Nanobody mutations against a DNA polymerase beta domain protein region

The site on this target, a DNA polymerase beta domain protein region from Aminomonas paucivorans, posed a mixed chemical problem. Leucines, alanines and a phenylalanine offered hydrophobic surface across a helix, a strand and the loop between them, but acidic side chains and exposed backbone lay close by. A binder had to cover the nonpolar parts without stranding polar groups that would otherwise hydrogen-bond to water. All structures and binding outcomes here were computational estimates, and none was measured.

Target sequence: MTGGALDGVASEGVIRGILEEVLKGSPVRVWLFGSRARGDARPLSDWDLFLQMPEGGAVPPDLLARLAEALEASVVPCFVDLVDGARASEGLREKVRKEGLLWRDW

Starting nanobody (VHH), 125 residues: EVQLVESGGGLVQPGGSLRLSCAASGFTSDSFAMAWFRQAPGKEREGVSGISTGGGSTYYADSVKGRFTISSDNAKNTVYLQMNSLRPEDTAVYYCARSRVNYLIGLKESLFSYWGKGTLVTVSS

Predicted structure:
């Protein structure tokens, strides 16, 4: 780690580690979307994450709470946008389909 | 640079109303989770109300339910707290706060990374 502020590569590692730890054993698929998925992110750009349950189900509220708490306590300096796929608009689903990168499979 | 600026505080009589505003700047996303906290003299800071775009959720402390209404104008990156039927115990410095995560899961201080400087609300005869 290089110091007080994390770059995008270091931030990705922290976020993915939190996802792996919190979601361990859960059937939650995670897609990165937005500017970081497109490759045009600025250093302070948001991290946009789309979370999917099988059969279109809602992500369990306790998992979302644990993710949010862990991300807020982390050293990641940027905003992290957690999107429950079951509650996403069709426009957002289309955005993820067009540009999403699969970070975590089922 | 991220900034949160509260406004709308002042002196009001019991039973009166005030509307607080929190203008957020330095963010490029329409997606947010924001809350109002308050700290009365000699007391710990406590959560009052919160709103998020990620879940469409609103939260209210039991002591303000039915009297306070939180709302947002996403185009202006501004959150409002409409405070009606004010009581002397509502006297406090009110702080706007924003999470680094867009999902509002509660009104615990540790869930919010960005804080405004506060605006004073005094409810007195």
């Amino acid at each position: 780690m290089t110091g007080g502020a994390l770059d995008g590569v270091a931030s990705e590692g922290v976020i993915r580690g939190i996802l792996e730890e919190v979601l361990k054993g859960s059937p939650v698929r995670v897609w990165l979307f937005g500017s970081r998925a497109r490759g045009d992110a600025r250093p302070l750009s948001d991290w946009d994450l789309f979370l999917q349950m099988p059969e279109g189900g809602a992500v369990p509220p306790d998992l979302l709470a644990r993710l949010a708490e862990a991300l807020e306590a982390s050293v990641v300096p940027c905003f992290v946008d957690l999107v429950d796929g079951a509650r996403a608009s069709e426009g957002l689903r289309e955005k993820v389909r067009k540009e999403g990168l699969l970070w975590r499979d089922w | 640079e991220v900034q949160l600026v509260e406004s709308g505080g002042g002196l009001v009589q019991p039973g009166g109303s005030l509307r607080l505003s929190c203008a957020a700047s330095g963010f490029t996303s329409d997606s947010f989770a924001m809350a109002w906290f308050r700290q009365a003299p000699g007391k710990e800071r406590e959560g009052v109300s919160g709103i998020s775009t990620g879940g469409g959720s609103t939260y209210y402390a039991d002591s303000v339910k039915g009297r306070f209404t939180i709302s947002s104008d996403n185009a202006k990156n501004t959150v409002y707290l409409q405070m009606n039927s004010l009581r002397p115990e509502d006297t406090a410095v009110y702080y706007c706060a924003r999470s680094r995560v867009n999902y509002l899961i509660g009104l615990k201080e540790s869930l919010f990374s960005y804080w405004g400087k506060g605006t004073l609300v005094t409810v007195s005869s």

Residues were numbered sequentially along each chain, without an antibody numbering scheme, and all mutations were in the binder. In the starting model, the binder's CDR3 lay against the target's helix (L64 to E72) and strand (V80 to L82), while CDR1 reached target D46 and D81 and CDR2 reached target R87. A script chose the mutations. Each design was made from and compared with the parent sequence, meaning the best one up to that point.

Design 1. The R100T variant was predicted to associate with the target far less readily than the parent sequence. R100, in CDR3, had hydrogen-bonded to the backbone of target E72, S74 and V76 and rested against E72 and P77, while its own backbone bonded to E72 and V80. Arginine can offer several hydrogen-bond donors to the carbonyls at the end of a helix, and threonine was probably too short to do so. The variant could not be placed reliably on the target, and the mutation was dropped.

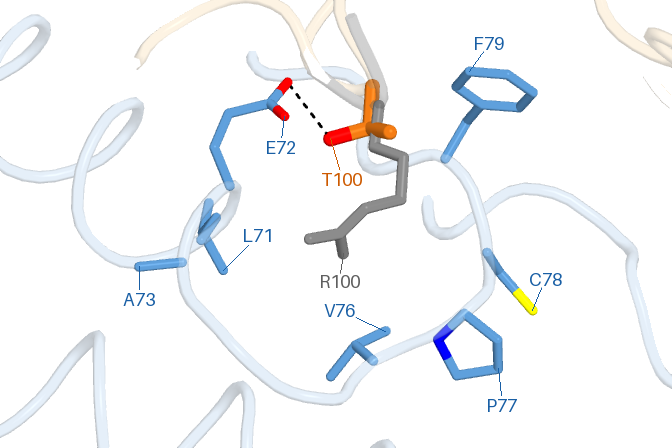
R100T near target E72, V76 and P77, with the old side chain in gray, the new one in orange and target residues in blue. Only one of the repeated predictions is pictured each time, with dashes for its possible hydrogen bonds; a bond that most other predictions lack is treated as absent in the text.

Design 2. With N102Y in place, the prediction left the parent sequence as the better binder. N102 of CDR3 had lain along target F79, D81 and L82, pairing backbone to backbone with V80 and hydrogen-bonding to D81 and the L82 backbone. No dependable model of the tyrosine complex emerged. A small amide plausibly suited this polar strand edge better than a large ring did, and N102 stayed.

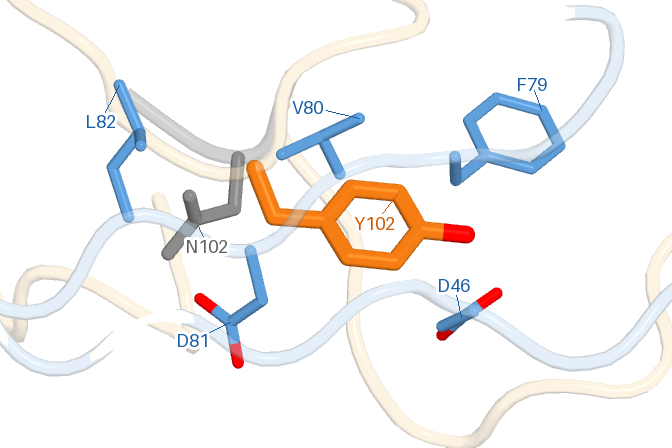
N102Y beside target F79, V80, D81 and L82.

Design 3. V101W+Y103V+Y114S was predicted to weaken binding greatly. In the parent's CDR3, V101 had nestled among target A68, L71 and L82, Y103 had touched L64, and Y114 had only grazed P77. Tryptophan may have been too large for the space that valine filled, but the binding mode was uncertain and the three mutations could not be judged separately. None was kept.

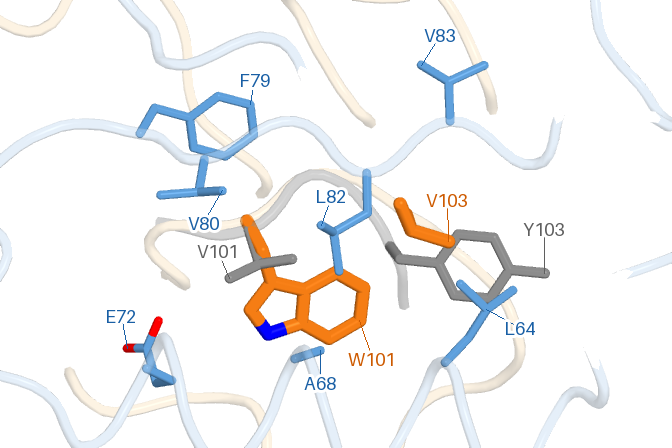
V101W and Y103V with target L64, A68, E72 and L82.

Design 4. S31G+N102F, set against the parent sequence, gave weaker predicted binding. S31 in CDR1 had hydrogen-bonded to target D81, whereas glycine only brushed D46 and F79. F102 retained the contact with target F79 and the backbone pairing with V80, but lost the hydrogen bonds to D81 and L82. Both mutations thus took a partner away from the D81 carboxylate, a likely cost, and the pair was discarded.

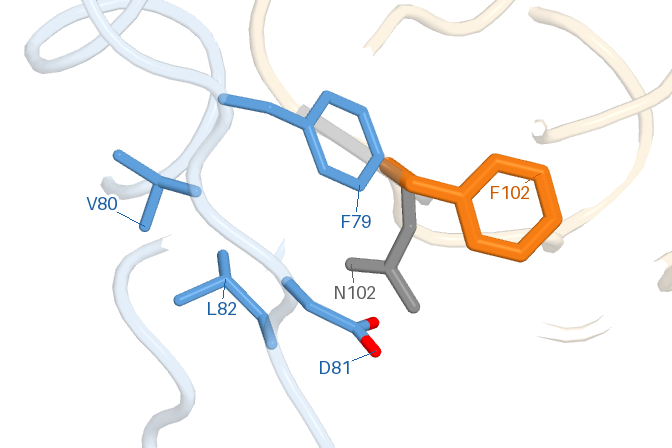
N102F against target F79, V80, D81 and L82.

Design 5. The sequence containing L104P was predicted to bind the target more tightly. L104 in CDR3 had made no consistent contact, and proline only just reached target R87. The larger changes were elsewhere: binder S110 gained a hydrogen bond to target E69, L111 settled against A68, and S31 switched its bond from D81 to D46. Binder R100 lost its packing with E72, and N102 lost a bond to the L82 backbone. Proline restricts backbone rotation, so it may have helped by shaping the loop. This design became the parent sequence.

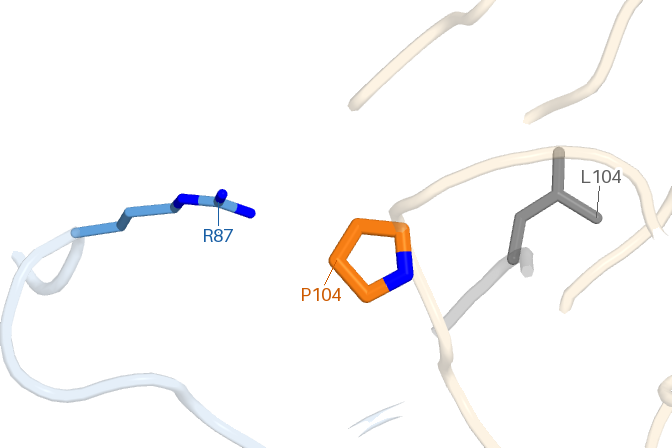
L104P near target R87.

Design 6. With S99T+S110G+S113T included, the binder was expected to fall far short of the parent sequence. These CDR3 serines had all bonded to the acidic face of the target helix, S99 and S113 to E72 and S110 to E69. Glycine removed a hydroxyl, and the threonines added branching that may have crowded E72. The complex could not be modelled with confidence, so the cause remained open, and the serines were retained.

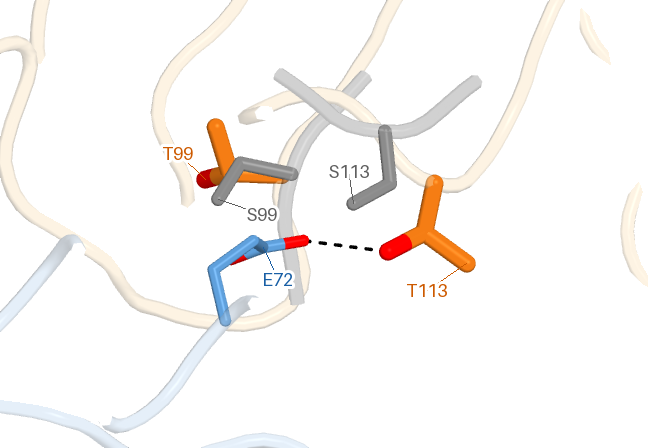
S99T and S113T around target E72.

Design 7. The K108A+S110R variant was predicted to associate far less readily than the parent sequence. In CDR3, K108 had formed a salt bridge with target E69, and S110 had hydrogen-bonded to the same residue. Arginine might in principle have replaced the lost positive charge, but no trustworthy binding mode was found. Its length may have been awkward where a serine already reached the carboxylate. Neither mutation was carried forward.

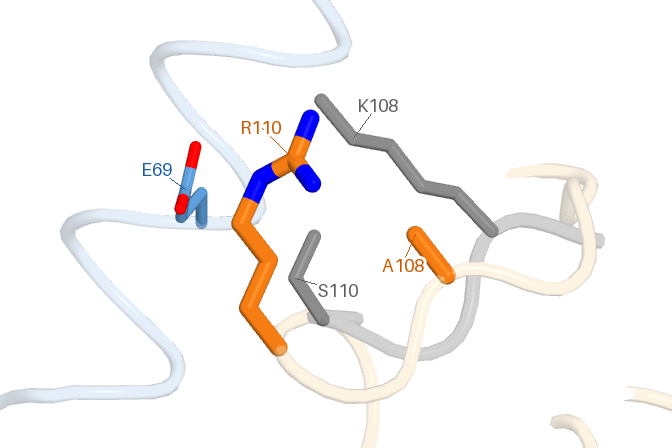
K108A and S110R beside target E69.

Design 8. G54S left the parent sequence as much the better binder in the prediction. Neither glycine nor serine at this CDR2 position touched the target consistently. Elsewhere, binder F27 and S29 replaced S31 and N102 against target F79, and at target E72 the S99 hydrogen bond disappeared while R100 gained packing. The binder appeared to have shifted, though the contacts at position 54 did not explain why. The mutation was set aside.

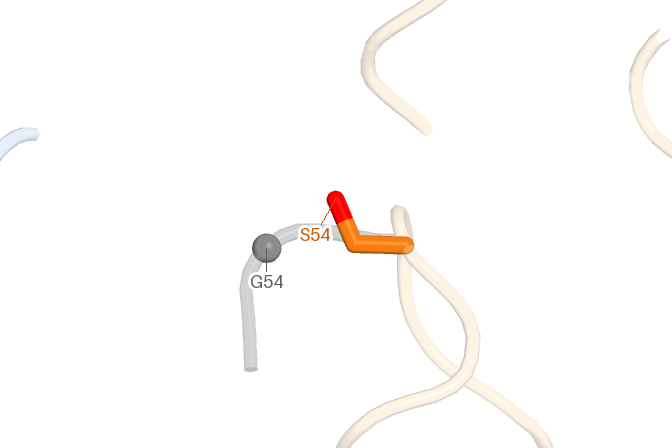
G54S with the old binder laid onto the new pose, and no target residue close enough to be drawn.

Design 9. L111F was predicted to weaken binding. L111 in CDR3 had rested against target A68 and E69, whereas phenylalanine kept only E69. Binder S29 gained contact with target F79, but the hydrogen bonds from S31 to D46 and from S99 to E72 were lost. The rigid ring probably fitted the helix surface less well and disturbed the rest of the interface. Leucine was kept.

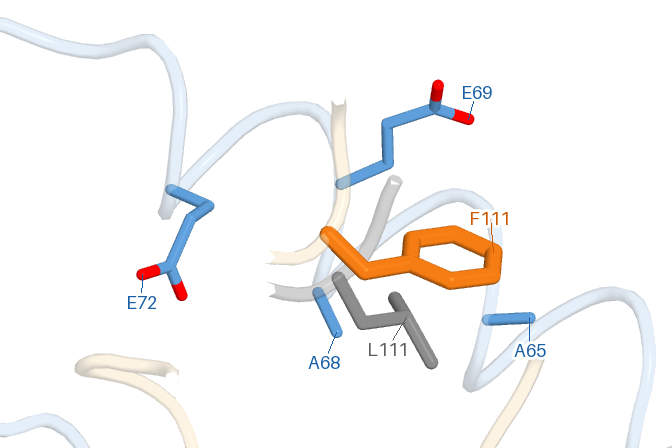
L111F over target A65, A68, E69 and E72.

Design 10. T28L+Y103V, compared with the parent sequence, gave stronger predicted binding. Position 28 in CDR1 stayed peripheral, with leucine lightly touching target P77 as well as L44. In CDR3, Y103 had covered target L64, A65 and A68, while valine contacted L64, A68 and L82. Binder P104 also came against L64, and I105 against A65. The smaller side chain may have let the loop sit closer on this hydrophobic patch, although neither mutation was tested alone. Y103V had also been in design 3, which suggested that its companions there were the problem. Both mutations entered the parent sequence.

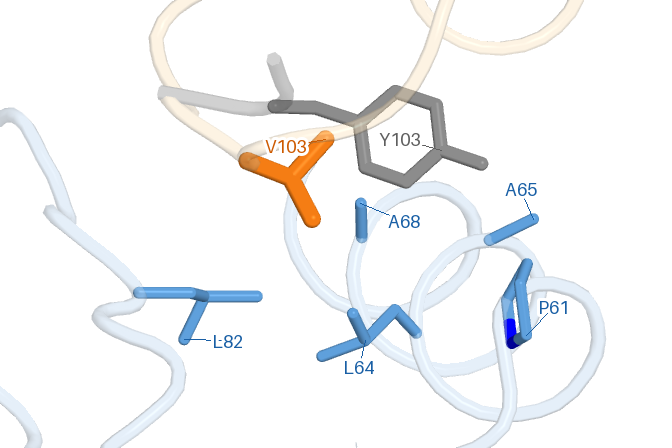
Y103V among target L64, A65, A68 and L82.

Design 11. The sequence containing L28T+F32L was predicted to bind more loosely. The restored threonine made firmer contact with target L44 but no longer reached P77, and CDR1 position 32 only skimmed target F79 with either side chain. Binder S29 gained a hydrogen bond to target D46, and A33 gained contact with F79. These contacts did not account for the decline, and the parent sequence was unchanged.

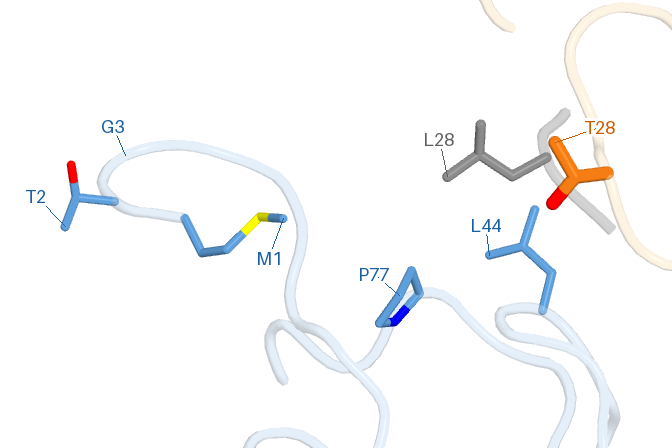
L28T near target L44, P77 and the N-terminal residues M1 to G3.

Design 12. Carrying T53S+G54S+G55E, the binder was expected to outbind the parent sequence. Within CDR2, position 53 remained in faint contact with target F79, and E55, like the glycine before it, found no lasting partner. S54, however, now hydrogen-bonded to target D81. G54S alone had made no such bond and had fared far worse in design 8, so one or both neighboring mutations presumably helped to position the hydroxyl. All three were adopted into the parent sequence.

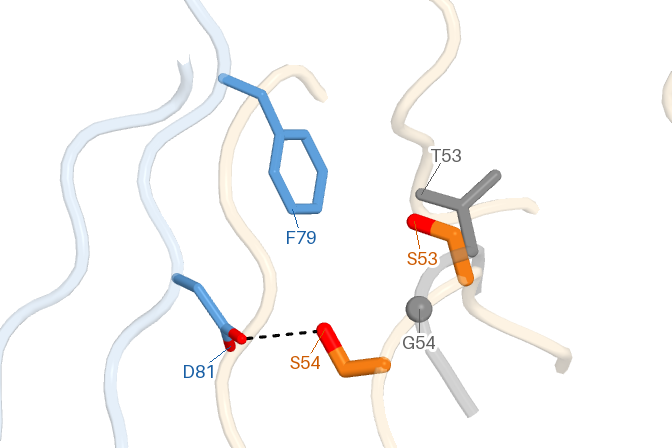
T53S and G54S near target F79 and D81.

Design 13. The P104F variant was predicted to associate less readily than the parent sequence. By this stage, binder P104 lay against target L64 and R87, with a backbone hydrogen bond to R87. Phenylalanine kept only a glancing contact with R87. Its larger hydrophobic surface evidently did not replace the fit or backbone shape that proline provided, and P104 stayed.

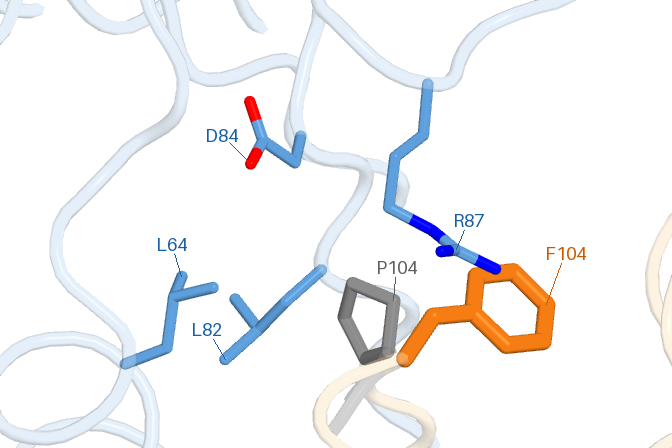
P104F with target L64, L82, D84 and R87.

Design 14. With P104L+K108S, the prediction made the parent sequence by far the better binder. Leucine lost the proline's contacts with target L64 and R87, and serine lost the lysine's slight contact with A65. Binder R100 gained packing with target E72, but V101 lost it, S31 left F79, and N102 no longer bonded to D81. The result agreed with a loop-shaping role for proline, though K108S may have contributed. Both mutations were rejected.

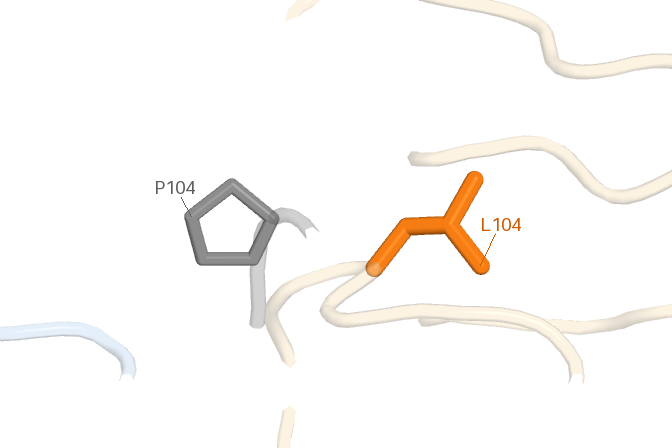
P104L with the old binder laid onto the new pose, and no target residue near enough to be drawn.

Design 15. N102L+F112L was predicted to weaken binding sharply. L102 preserved the backbone pairing with target V80 and L82 and still touched D81, but it lost the hydrogen bond to D81 and the contact with F79. CDR3 position 112 remained marginal to target E72. Binder S99 lost its bond to E72 and S110 its packing with E69, despite new contacts from S29, R100 and V101. Leucine is close to asparagine in size, so the missing amide was a plausible cause, although F112L was not excluded. The pair was dropped.

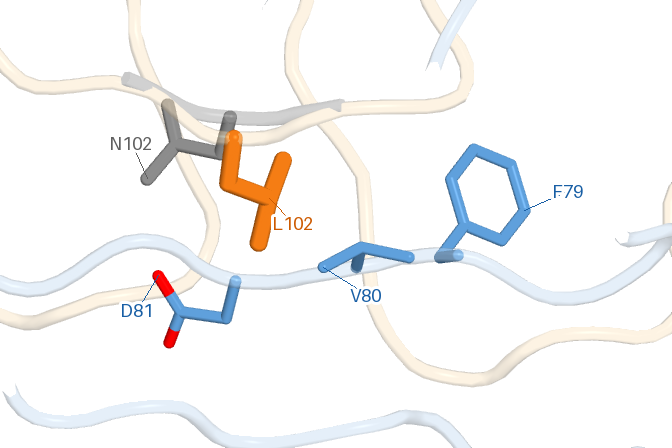
N102L along target F79, V80 and D81.

Design 16. S31M+I105L+Y114D, against the parent sequence, gave far weaker predicted binding. Methionine touched target D46 and F79 but could not keep the serine's hydrogen bond to D46. L105 covered target P61, L64 and A65 just as isoleucine had. D114 put a negative charge close to target E72, which tyrosine had only brushed. The lost bond and the charge repulsion were the likeliest costs, and none of the mutations was kept.

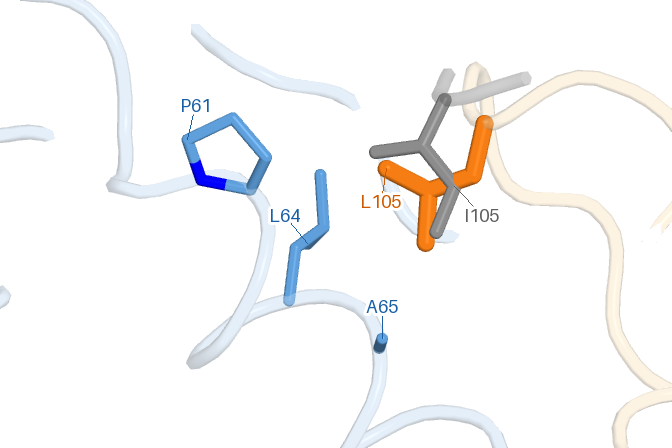
I105L against target P61, L64 and A65.

Design 17. The sequence containing S31T+S110A was predicted to bind much more loosely. T31 kept a hydroxyl but lost the bond to target D46, making only light contact with D46, F79 and D81. A110 could not hydrogen-bond to target E69. Binder R100 and L111 gained some packing, but bonds from S54 to D81, S99 to E72 and N102 to the L82 backbone also vanished. Two small changes thus seemed to loosen the wider polar network, and both serines stayed.

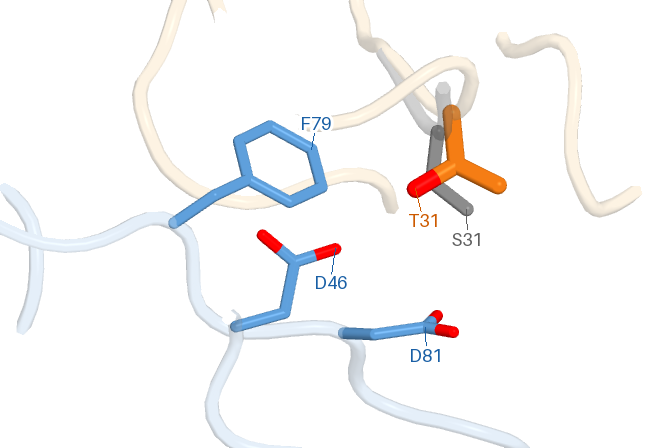
S31T near target D46, F79 and D81, with the old binder laid onto the new pose.

Design 18. With S99V included, the binder was expected to underperform the parent sequence by a wide margin. Valine gave up the serine's hydrogen bond to target E72 and scarcely touched E72 or F79. Binder S113 also lost its backbone bond to E72, and S110 its packing with E69. New contacts from binder L28, S29 and R100 did not compensate. As a single mutation, this was direct evidence that serine suited the position, probably as a compact partner for the carboxylate. S99 was retained.

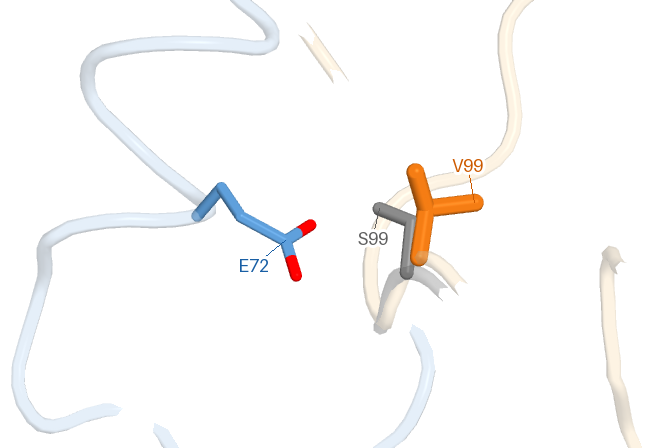
S99V next to target E72.

Design 19. The S99N+V101L+P104Y variant was predicted to associate far less readily than the parent sequence. It replaced the serine bonded to target E72, the valine seated among A68, L71, E72 and L82, and the proline against L64 and R87. Each replacement was larger, so crowding was plausible, but the modelled placement was too uncertain to show it. The mutations were not kept.

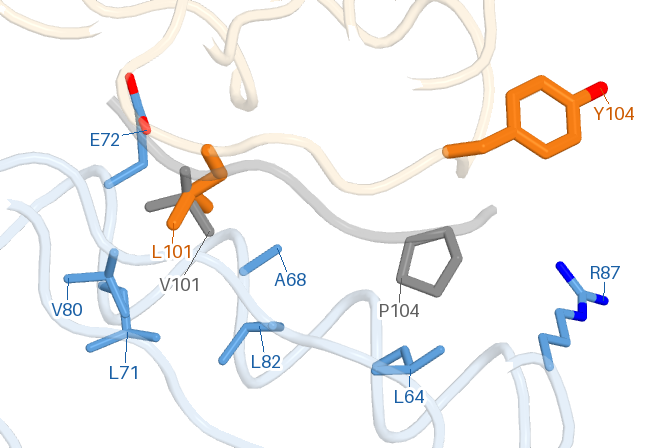
V101L and P104Y with target L64, A68, L71, L82 and R87.

The best sequence overall was design 12, which carried T28L+T53S+G54S+G55E+Y103V+L104P. It was predicted to bind far better than the starting nanobody, and its interface was modelled with confidence.

Final sequence: EVQLVESGGGLVQPGGSLRLSCAASGFLSDSFAMAWFRQAPGKEREGVSGISSSEGSTYYADSVKGRFTISSDNAKNTVYLQMNSLRPEDTAVYYCARSRVNVPIGLKESLFSYWGKGTLVTVSS

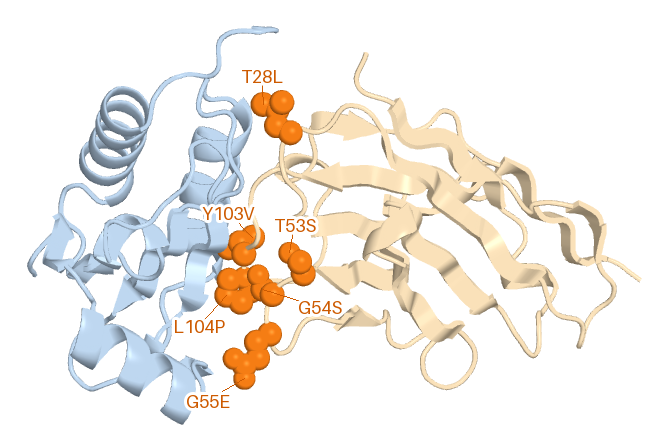
The whole final complex, with the target in pale blue, the binder in pale orange and the side chains that differ from the start as orange spheres.

The predictions favored a binder whose CDR3 carried most of the interface. They favored arginine at binder position 100 to bond with the target backbone at E72, S74 and V76, and asparagine at 102 to bond with D81 while its backbone paired with V80 and L82. Over the hydrophobic patch formed by target P61, L64, A65, A68, L71 and L82, they favored compact aliphatic residues, namely binder V101, V103 and I105, together with proline at 104 and leucine at 111.

Around that core, the predictions favored serines facing the target's carboxylates: binder S31 for D46, S99 and S113 for E72, S110 for E69, and S54 for D81, the last only in company with T53S+G55E. They disfavored aromatic rings at binder positions 102, 104 and 111, and the loss of hydrogen-bonding groups beside the acids. On the less direct evidence of combined mutations, they also disfavored extra bulk at 101, threonine in place of the interface serines, and a negative charge near target E72.